Editing a nanobody against a DUF6950 domain-containing protein

The target was a DUF6950 domain-containing protein from Rhodobacterales, possibly a single domain of it: MTRLPDWTPRLVRWLALAAPRPFVPGTHDCALFLAGAVEAMTGVDYAASYRGRYTTLRGGLRILRRDGFADHIALAAHHLPEISPAAARPGDGVVVETPDGPALGLHQGEAVWVLSPQRLALVPAERVIRAFGV

The starting binder was a 122-residue nanobody, numbered here sequentially rather than by an antibody scheme: DVQLVESGGGLVQPGGSLRLSCAASGFTLSSYAVGWFRQAPGKEREFIGAIFTYRGLTWYAYSEKGRFTISRDNSKNTLYLQMNSLRPEDTAVYYCAAFDTSSDSGSNRDYWGQGTLVTVSS

Co-folded model of the target and the binder:
Amino acid sequence: MTRLPDWTPRLVRWLALAAPRPFVPGTHDCALFLAGAVEAMTGVDYAASYRGRYTTLRGGLRILRRDGFADHIALAAHHLPEISPAAARPGDGVVVETPDGPALGLHQGEAVWVLSPQRLALVPAERVIRAFGV
Amino acid sequence: DVQLVESGGGLVQPGGSLRLSCAASGFTLSSYAVGWFRQAPGKEREFIGAIFTYRGLTWYAYSEKGRFTISRDNSKNTLYLQMNSLRPEDTAVYYCAAFDTSSDSGSNRDYWGQGTLVTVSS
Repeated sequence: MTRLPDWTPRLVRWLALAAPRPFVPGTHDCALFLAGAVEAMTGVDYAASYRGRYTTLRGGLRILRRDGFADHIALAAHHLPEISPAAARPGDGVVVETPDGPALGLHQGEAVWVLSPQRLALVPAERVIRAFGV
Repeated sequence: DVQLVESGGGLVQPGGSLRLSCAASGFTLSSYAVGWFRQAPGKEREFIGAIFTYRGLTWYAYSEKGRFTISRDNSKNTLYLQMNSLRPEDTAVYYCAAFDTSSDSGSNRDYWGQGTLVTVSS
């Protein structure tokens, strides 16, 4: 999948819409946040078959594992080419190290957007351990 | 008649500073996610930064952190871009944009100004 010509304003608009949305498993959660950003930039939703299909995080994980994915990071890695963390640029998917373990996020320069049940947060980009090209 | 009008561009020496303004008319700027973009000749439009309606969160492009600051004056319905430590590669037309995030009809509109030219040259 390839970024659309106007991917930057598309991503800004999507993020402006996403920022106030409550965390809701199956509609707006840690698995679907990056997928939504990727859809905004490319027109392709790699998580389309999961959206609206679960109501708890445990339920989402069960569906992912049924399909052969260990977690939502594995789903992203299946659909997006893995690249060097040093090559990551704004709009790419990334995995960052956090006290609660690896978290999937959206790269935007010196920081990474990470959606959690508490809020959409910025995590320092020096914590990036994996990157996925968008 | 919704309008965004940029001003404050011009010629500046490397290392210099400029403040760009974006005056909004026909709508209340604080009700929109708003931001700055730039485009140099022959290049893709580049994101600089934005202010979101939600909690006033701001987002800056990585390469612009620390040099550029976005602010908004709601009493003047105006968005600002403060640019410091300017470099020749900052030469571009600078655009402000407002993003309509209403849930109306499934098609969101972006509003763009006509741009203001910034030239950084020794």

The site on the target centered on a helix bearing Pro9, Val12, Arg13, Leu15, Ala16 and Ala19, with Trp113 on a nearby strand. All structures and outcomes were computed, and none was tested by experiment.

The first variant changed Asp100 to Phe and Thr101 to Trp in the binder's CDR3. In the prediction, it seemed to bind far less strongly than the starting design. The Asp100 backbone had hydrogen-bonded to target Arg13, and Thr101 had rested against target Ala16 and Leu17. No reliable pose emerged, so crowding of the helix by two aromatic side chains was only a possible explanation.

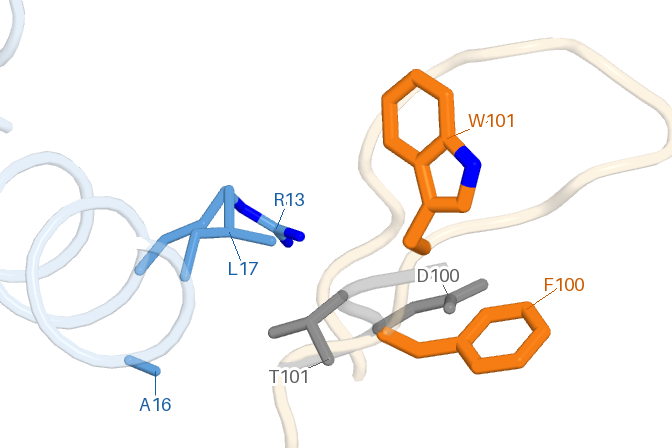
Asp100 to Phe and Thr101 to Trp overlaid on the earlier pose, with old side chains gray, new ones orange, and target Arg13, Ala16 and Leu17 blue. These views use one predicted model apiece and draw its polar contacts as dashes; some don't hold up in repeat predictions, and the text doesn't count them.

A variant with Tyr54 to Phe and Arg55 to Tyr in CDR2, plus Arg109 to Trp in CDR3, was built from the starting design. It was predicted to be the weaker binder. Phe54 traded target Pro20 for Trp113 and Leu120, Tyr55 hydrogen-bonded to the backbone of target Ala19, and Trp109 met target Pro9 and Val12. However, the pose shifted, and binder positions 100 and 109 lost their backbone hydrogen bonds to target Arg13, which may have outweighed the gains.

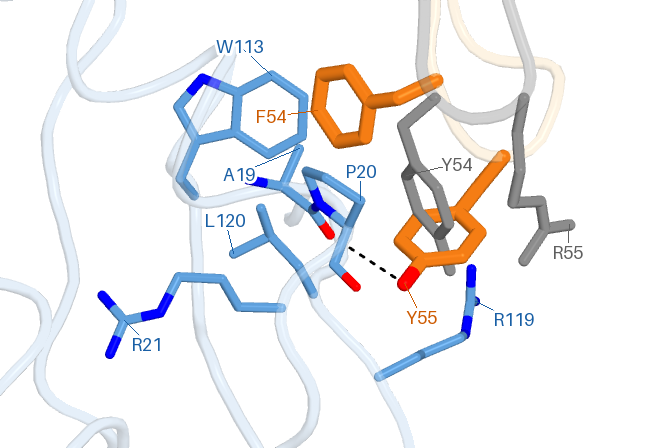
Tyr54 to Phe and Arg55 to Tyr, with target Ala19, Pro20, Trp113, Arg119 and Leu120.

Following Phe52 to Leu and Arg55 to Glu in CDR2, with Asn108 to Leu in CDR3, predicted binding was essentially unaltered. Leu52 kept the ring's hydrophobic contacts with target Val12, Leu15, Ala16 and Trp113. Glu55 removed a positive charge near target Arg119, and Leu108 leaned on target Arg13, but binder Tyr54 left target Ala19 and Pro20. These effects perhaps cancelled, and the edits were not kept.

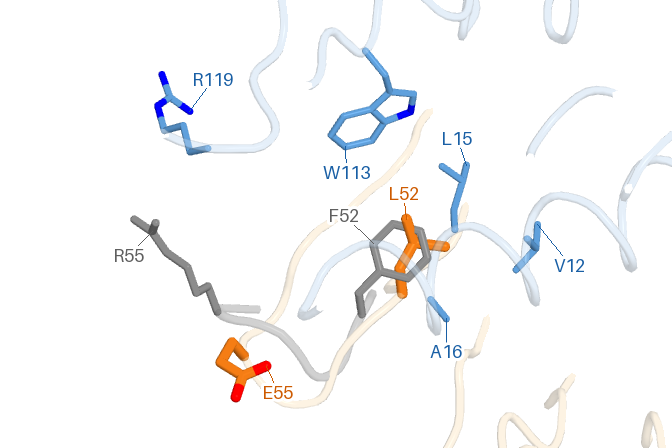
Phe52 to Leu and Arg55 to Glu, with target Val12, Leu15, Ala16, Trp113 and Arg119.

In the modelled complex, a variant with Phe52 to Pro, Leu57 to Val and Asp100 to Arg bound less favorably than the starting design. Its placement was uncertain. Phe52 and Leu57 had both touched target Trp113, so smaller residues may have loosened CDR2 there, while Arg100 may have been repelled by target Arg13.

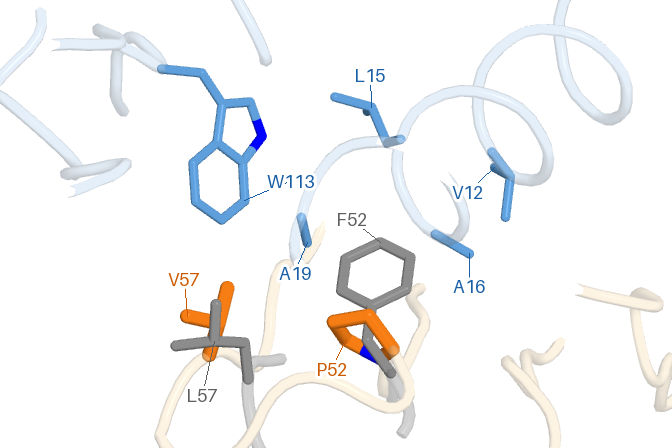
Phe52 to Pro and Leu57 to Val, with target Val12, Leu15, Ala16 and Trp113.

If edited by Phe52 to Tyr, Arg55 to Asn and Asp110 to Glu, the binder was expected to bind less strongly. Tyr52 lost target Val12, and Asn55 made no lasting contact. In CDR3, Asp110 had formed a salt bridge with target Arg13, which the longer Glu110 only grazed, and the Asp100 backbone bond also disappeared. Keeping the negative charge was apparently not enough to keep the bridge.

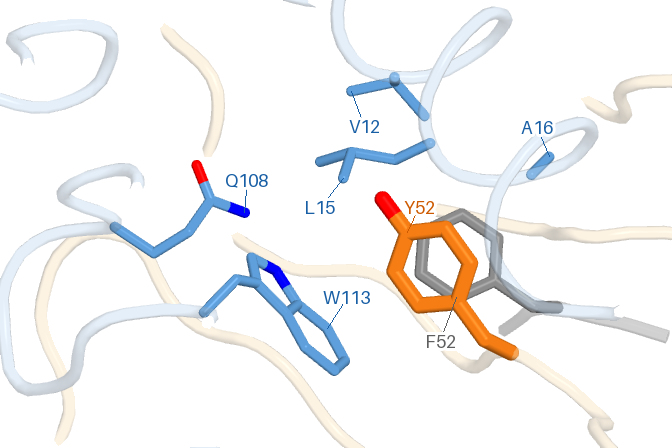
Phe52 to Tyr, with target Val12, Leu15, Ala16 and Trp113.

Introducing Phe52 to Leu and Asn108 to Asp left predicted affinity about the same. Leu52 still covered target Val12, Leu15 and Ala16, though not Trp113, and Asp108 gave up only marginal contacts. Binder Tyr54 again left target Ala19 and Pro20, while binder Arg55 moved away from target Arg119. Leucine seemed tolerated, but the starting design remained the best so far.

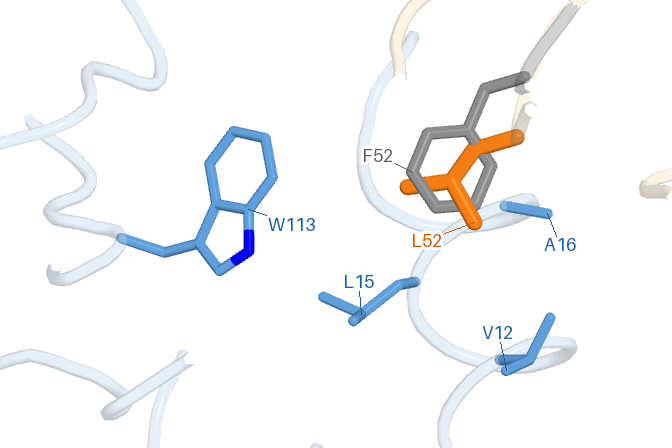
Phe52 to Leu, with target Val12, Leu15, Ala16 and Trp113.

The variant with Tyr54 to Gly, Asn108 to Asp and Asp110 to Asn seemed, as modelled, to bind less strongly. Glycine had no side chain to lay against target Ala19 and Pro20, and neutral Asn110 could not form the salt bridge to target Arg13. Since Asp108 had been tolerated before, these two losses were the likelier causes.

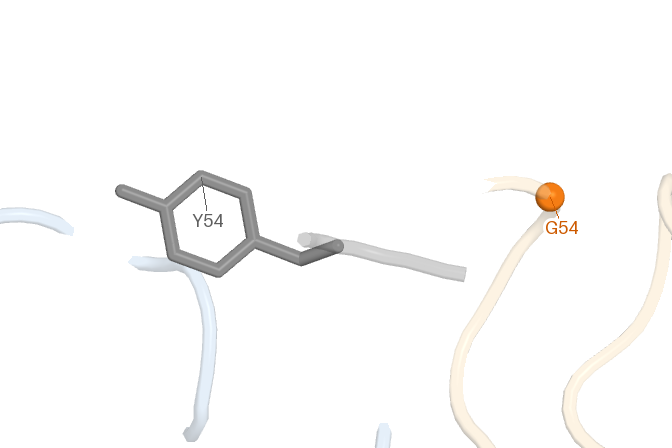
Tyr54 to Gly, with the old binder overlaid on the new pose and no target residue near enough to draw.

Ala33 to Gly in CDR1, with Phe99 to Pro and Arg109 to Asn in CDR3, gave a much weaker predicted binder. Ala33 had only brushed target Ala16, whereas Phe99 had covered target Pro9 and Val12 and the Arg109 backbone had bonded to target Arg13. Lost hydrophobic cover or a distorted CDR3 was plausible, but there was no dependable pose to check.

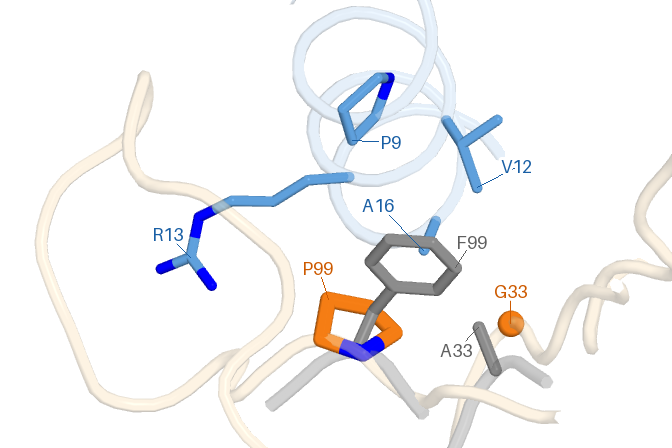
Phe99 to Pro and Ala33 to Gly, with target Pro9, Val12, Arg13 and Ala16.

Following Ala33 to Ser, Phe52 to Leu and Tyr54 to His, predicted binding was enhanced, and this became the best design so far. His54 stayed against target Ala19 and Pro20 and added a hydrogen bond to the Ala19 backbone. Leu52 touched only target Ala16, which Ser33 still just brushed, and binder Trp59 exchanged target Leu11 for Trp113. A compact ring able to both pack and donate a hydrogen bond may have suited the helix end, although no variant isolated it.

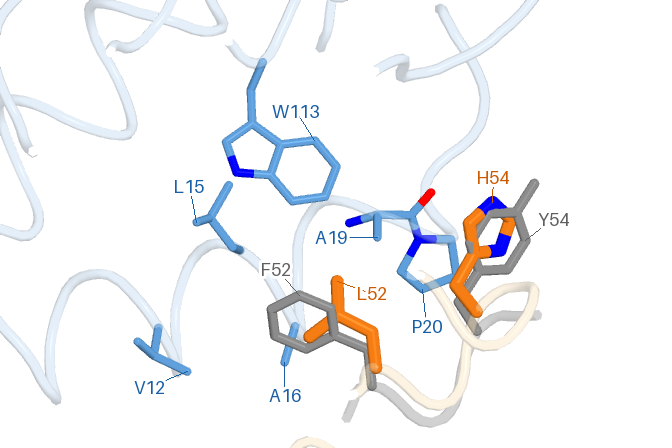
Phe52 to Leu and Tyr54 to His, with target Ala16, Ala19, Pro20 and Trp113.

In the modelled complex, a variant adding Ser31 to Thr in CDR1, with Thr58 to Lys and Trp59 to Tyr in CDR2, bound more favorably than the best design so far. All three edits were carried forward. Positions 31 and 58 made little or no contact, before or after. Tyr59 kept target Leu15, Gln108 and Trp113 but lost Val12 and a hydrogen bond to Gln108. Binder Arg55 no longer lay near target Arg119, perhaps easing repulsion, but the contacts did not clearly explain the gain.

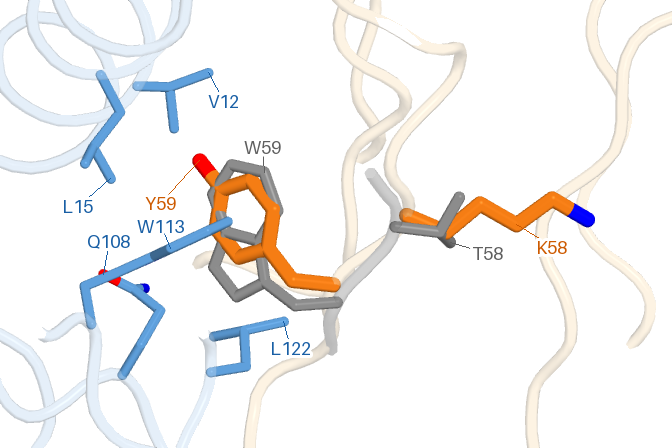
Trp59 to Tyr and Thr58 to Lys, with target Val12, Leu15, Gln108, Trp113 and Leu122.

If further edited by Ser102 to Arg and Ser103 to Pro in CDR3, the binder was expected to bind more strongly, and both edits were kept. Neither position held a steady contact before or after. Elsewhere, framework Phe47 regained target Thr8, and binder Leu52 regained target Trp113. The effect was presumably indirect, possibly through a stiffer loop.

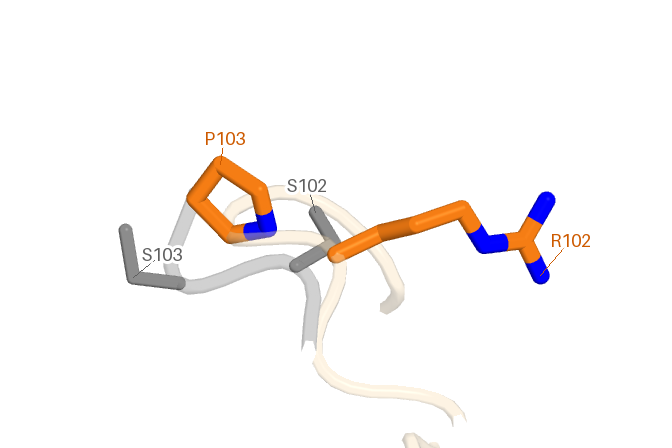
Ser102 to Arg and Ser103 to Pro, with no target residue near enough to draw.

Introducing His54 to Thr, Tyr59 to Arg and Asp110 to Ser into that design sharply lowered predicted affinity and left no trustworthy pose. The edits removed the ring bonded to target Ala19, the ring against target Leu15 and Trp113, and the charge paired with target Arg13. Any of these could have contributed.

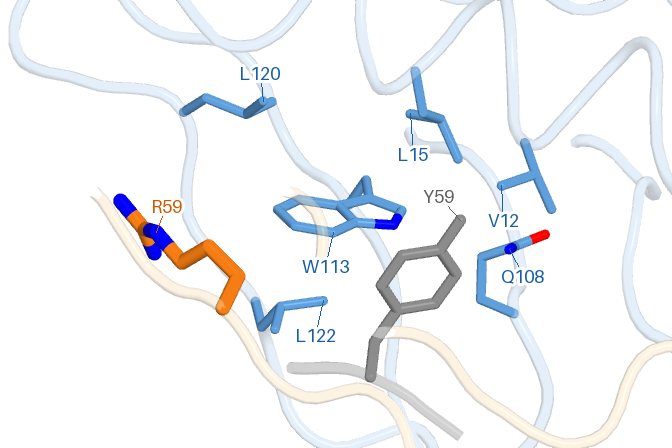
Tyr59 to Arg overlaid on the earlier pose, with target Leu15, Gln108, Trp113 and Leu122.

The variant with Tyr59 to Lys and Asp110 to Gln seemed, by prediction, to bind far less strongly than the best design so far. It could not be placed reliably. Tyr59 had sat among target Leu15, Gln108, Trp113 and Leu122, a largely nonpolar patch probably ill suited to lysine, and glutamine offered target Arg13 no opposite charge.

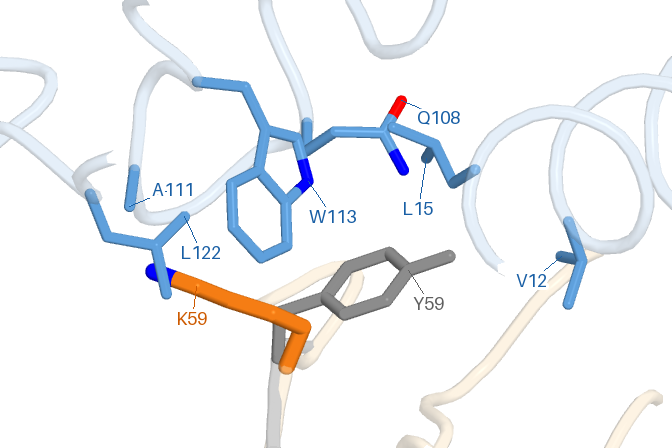
Tyr59 to Lys overlaid on the earlier pose, with target Leu15, Gln108, Trp113 and Leu122.

A variant with Leu52 to Gly, His54 to Leu and Tyr59 to Asp was built from the best design so far. It was computed to be much the weaker binder, with no settled pose. Asp110 was retained, which suggested that it could not make up for stripping CDR2 of the side chains that covered target Trp113 and bonded to target Ala19.

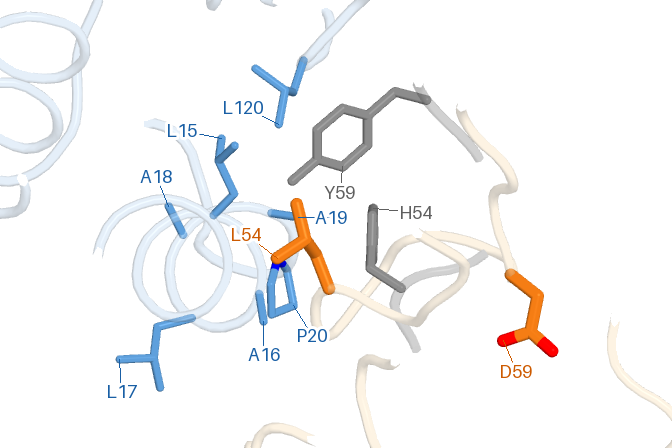
His54 to Leu and Tyr59 to Asp overlaid on the earlier pose, with target Leu15, Ala16, Ala19 and Pro20.

Following Tyr59 to Ser, Thr101 to Tyr and Asn108 to Glu, predicted binding was greatly reduced. Serine was probably too small to cover target Leu15 and Trp113, and Tyr101 may have crowded target Leu17, while Asn108 had made little contact to lose. With the pose unresolved, these remained inferences.

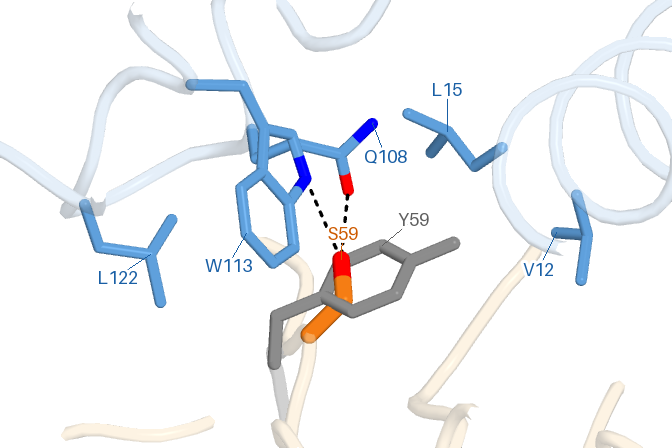
Tyr59 to Ser, with target Leu15, Gln108, Trp113 and Leu122.

The best design overall carried Ser31 to Thr, Ala33 to Ser, Phe52 to Leu, Tyr54 to His, Thr58 to Lys, Trp59 to Tyr, Ser102 to Arg and Ser103 to Pro. It had a confidently modelled interface and was predicted to bind far better than the start: DVQLVESGGGLVQPGGSLRLSCAASGFTLSTYSVGWFRQAPGKEREFIGAILTHRGLKYYAYSEKGRFTISRDNSKNTLYLQMNSLRPEDTAVYYCAAFDTRPDSGSNRDYWGQGTLVTVSS

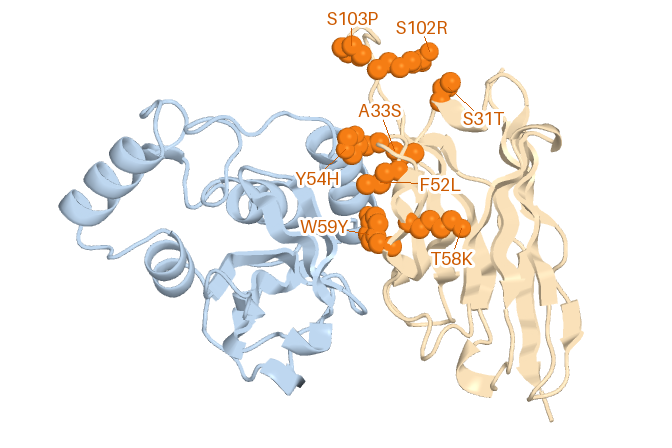
The whole final complex, with the target pale blue, the binder pale orange and side chains that differ from the start as orange spheres.

Taken together, the predictions favored hydrophobic cover of the target's helix and Trp113, anchored by a few polar bonds. Binder Phe37, Phe47, Phe99 and Trp112 supplied aromatic rings around target Thr8, Pro9 and Val12, while framework residues hydrogen-bonded to target Trp7 and Glu110. In CDR2, the favored set was leucines at 52 and 57 against target Trp113, a hydrogen-bonding histidine at 54 by target Ala19, and an aromatic residue at 59. In CDR3, the Asp110 side chain and Asp100 backbone held target Arg13.

The predictions disfavored variants that replaced binder Asp110, even with glutamate, or Asp100. The same held for small or charged residues at 59, bulky aromatics at 101, glycine at 52 or 54, and proline at 52 or 99. Because edits always came in groups, these were patterns across variants rather than isolated effects.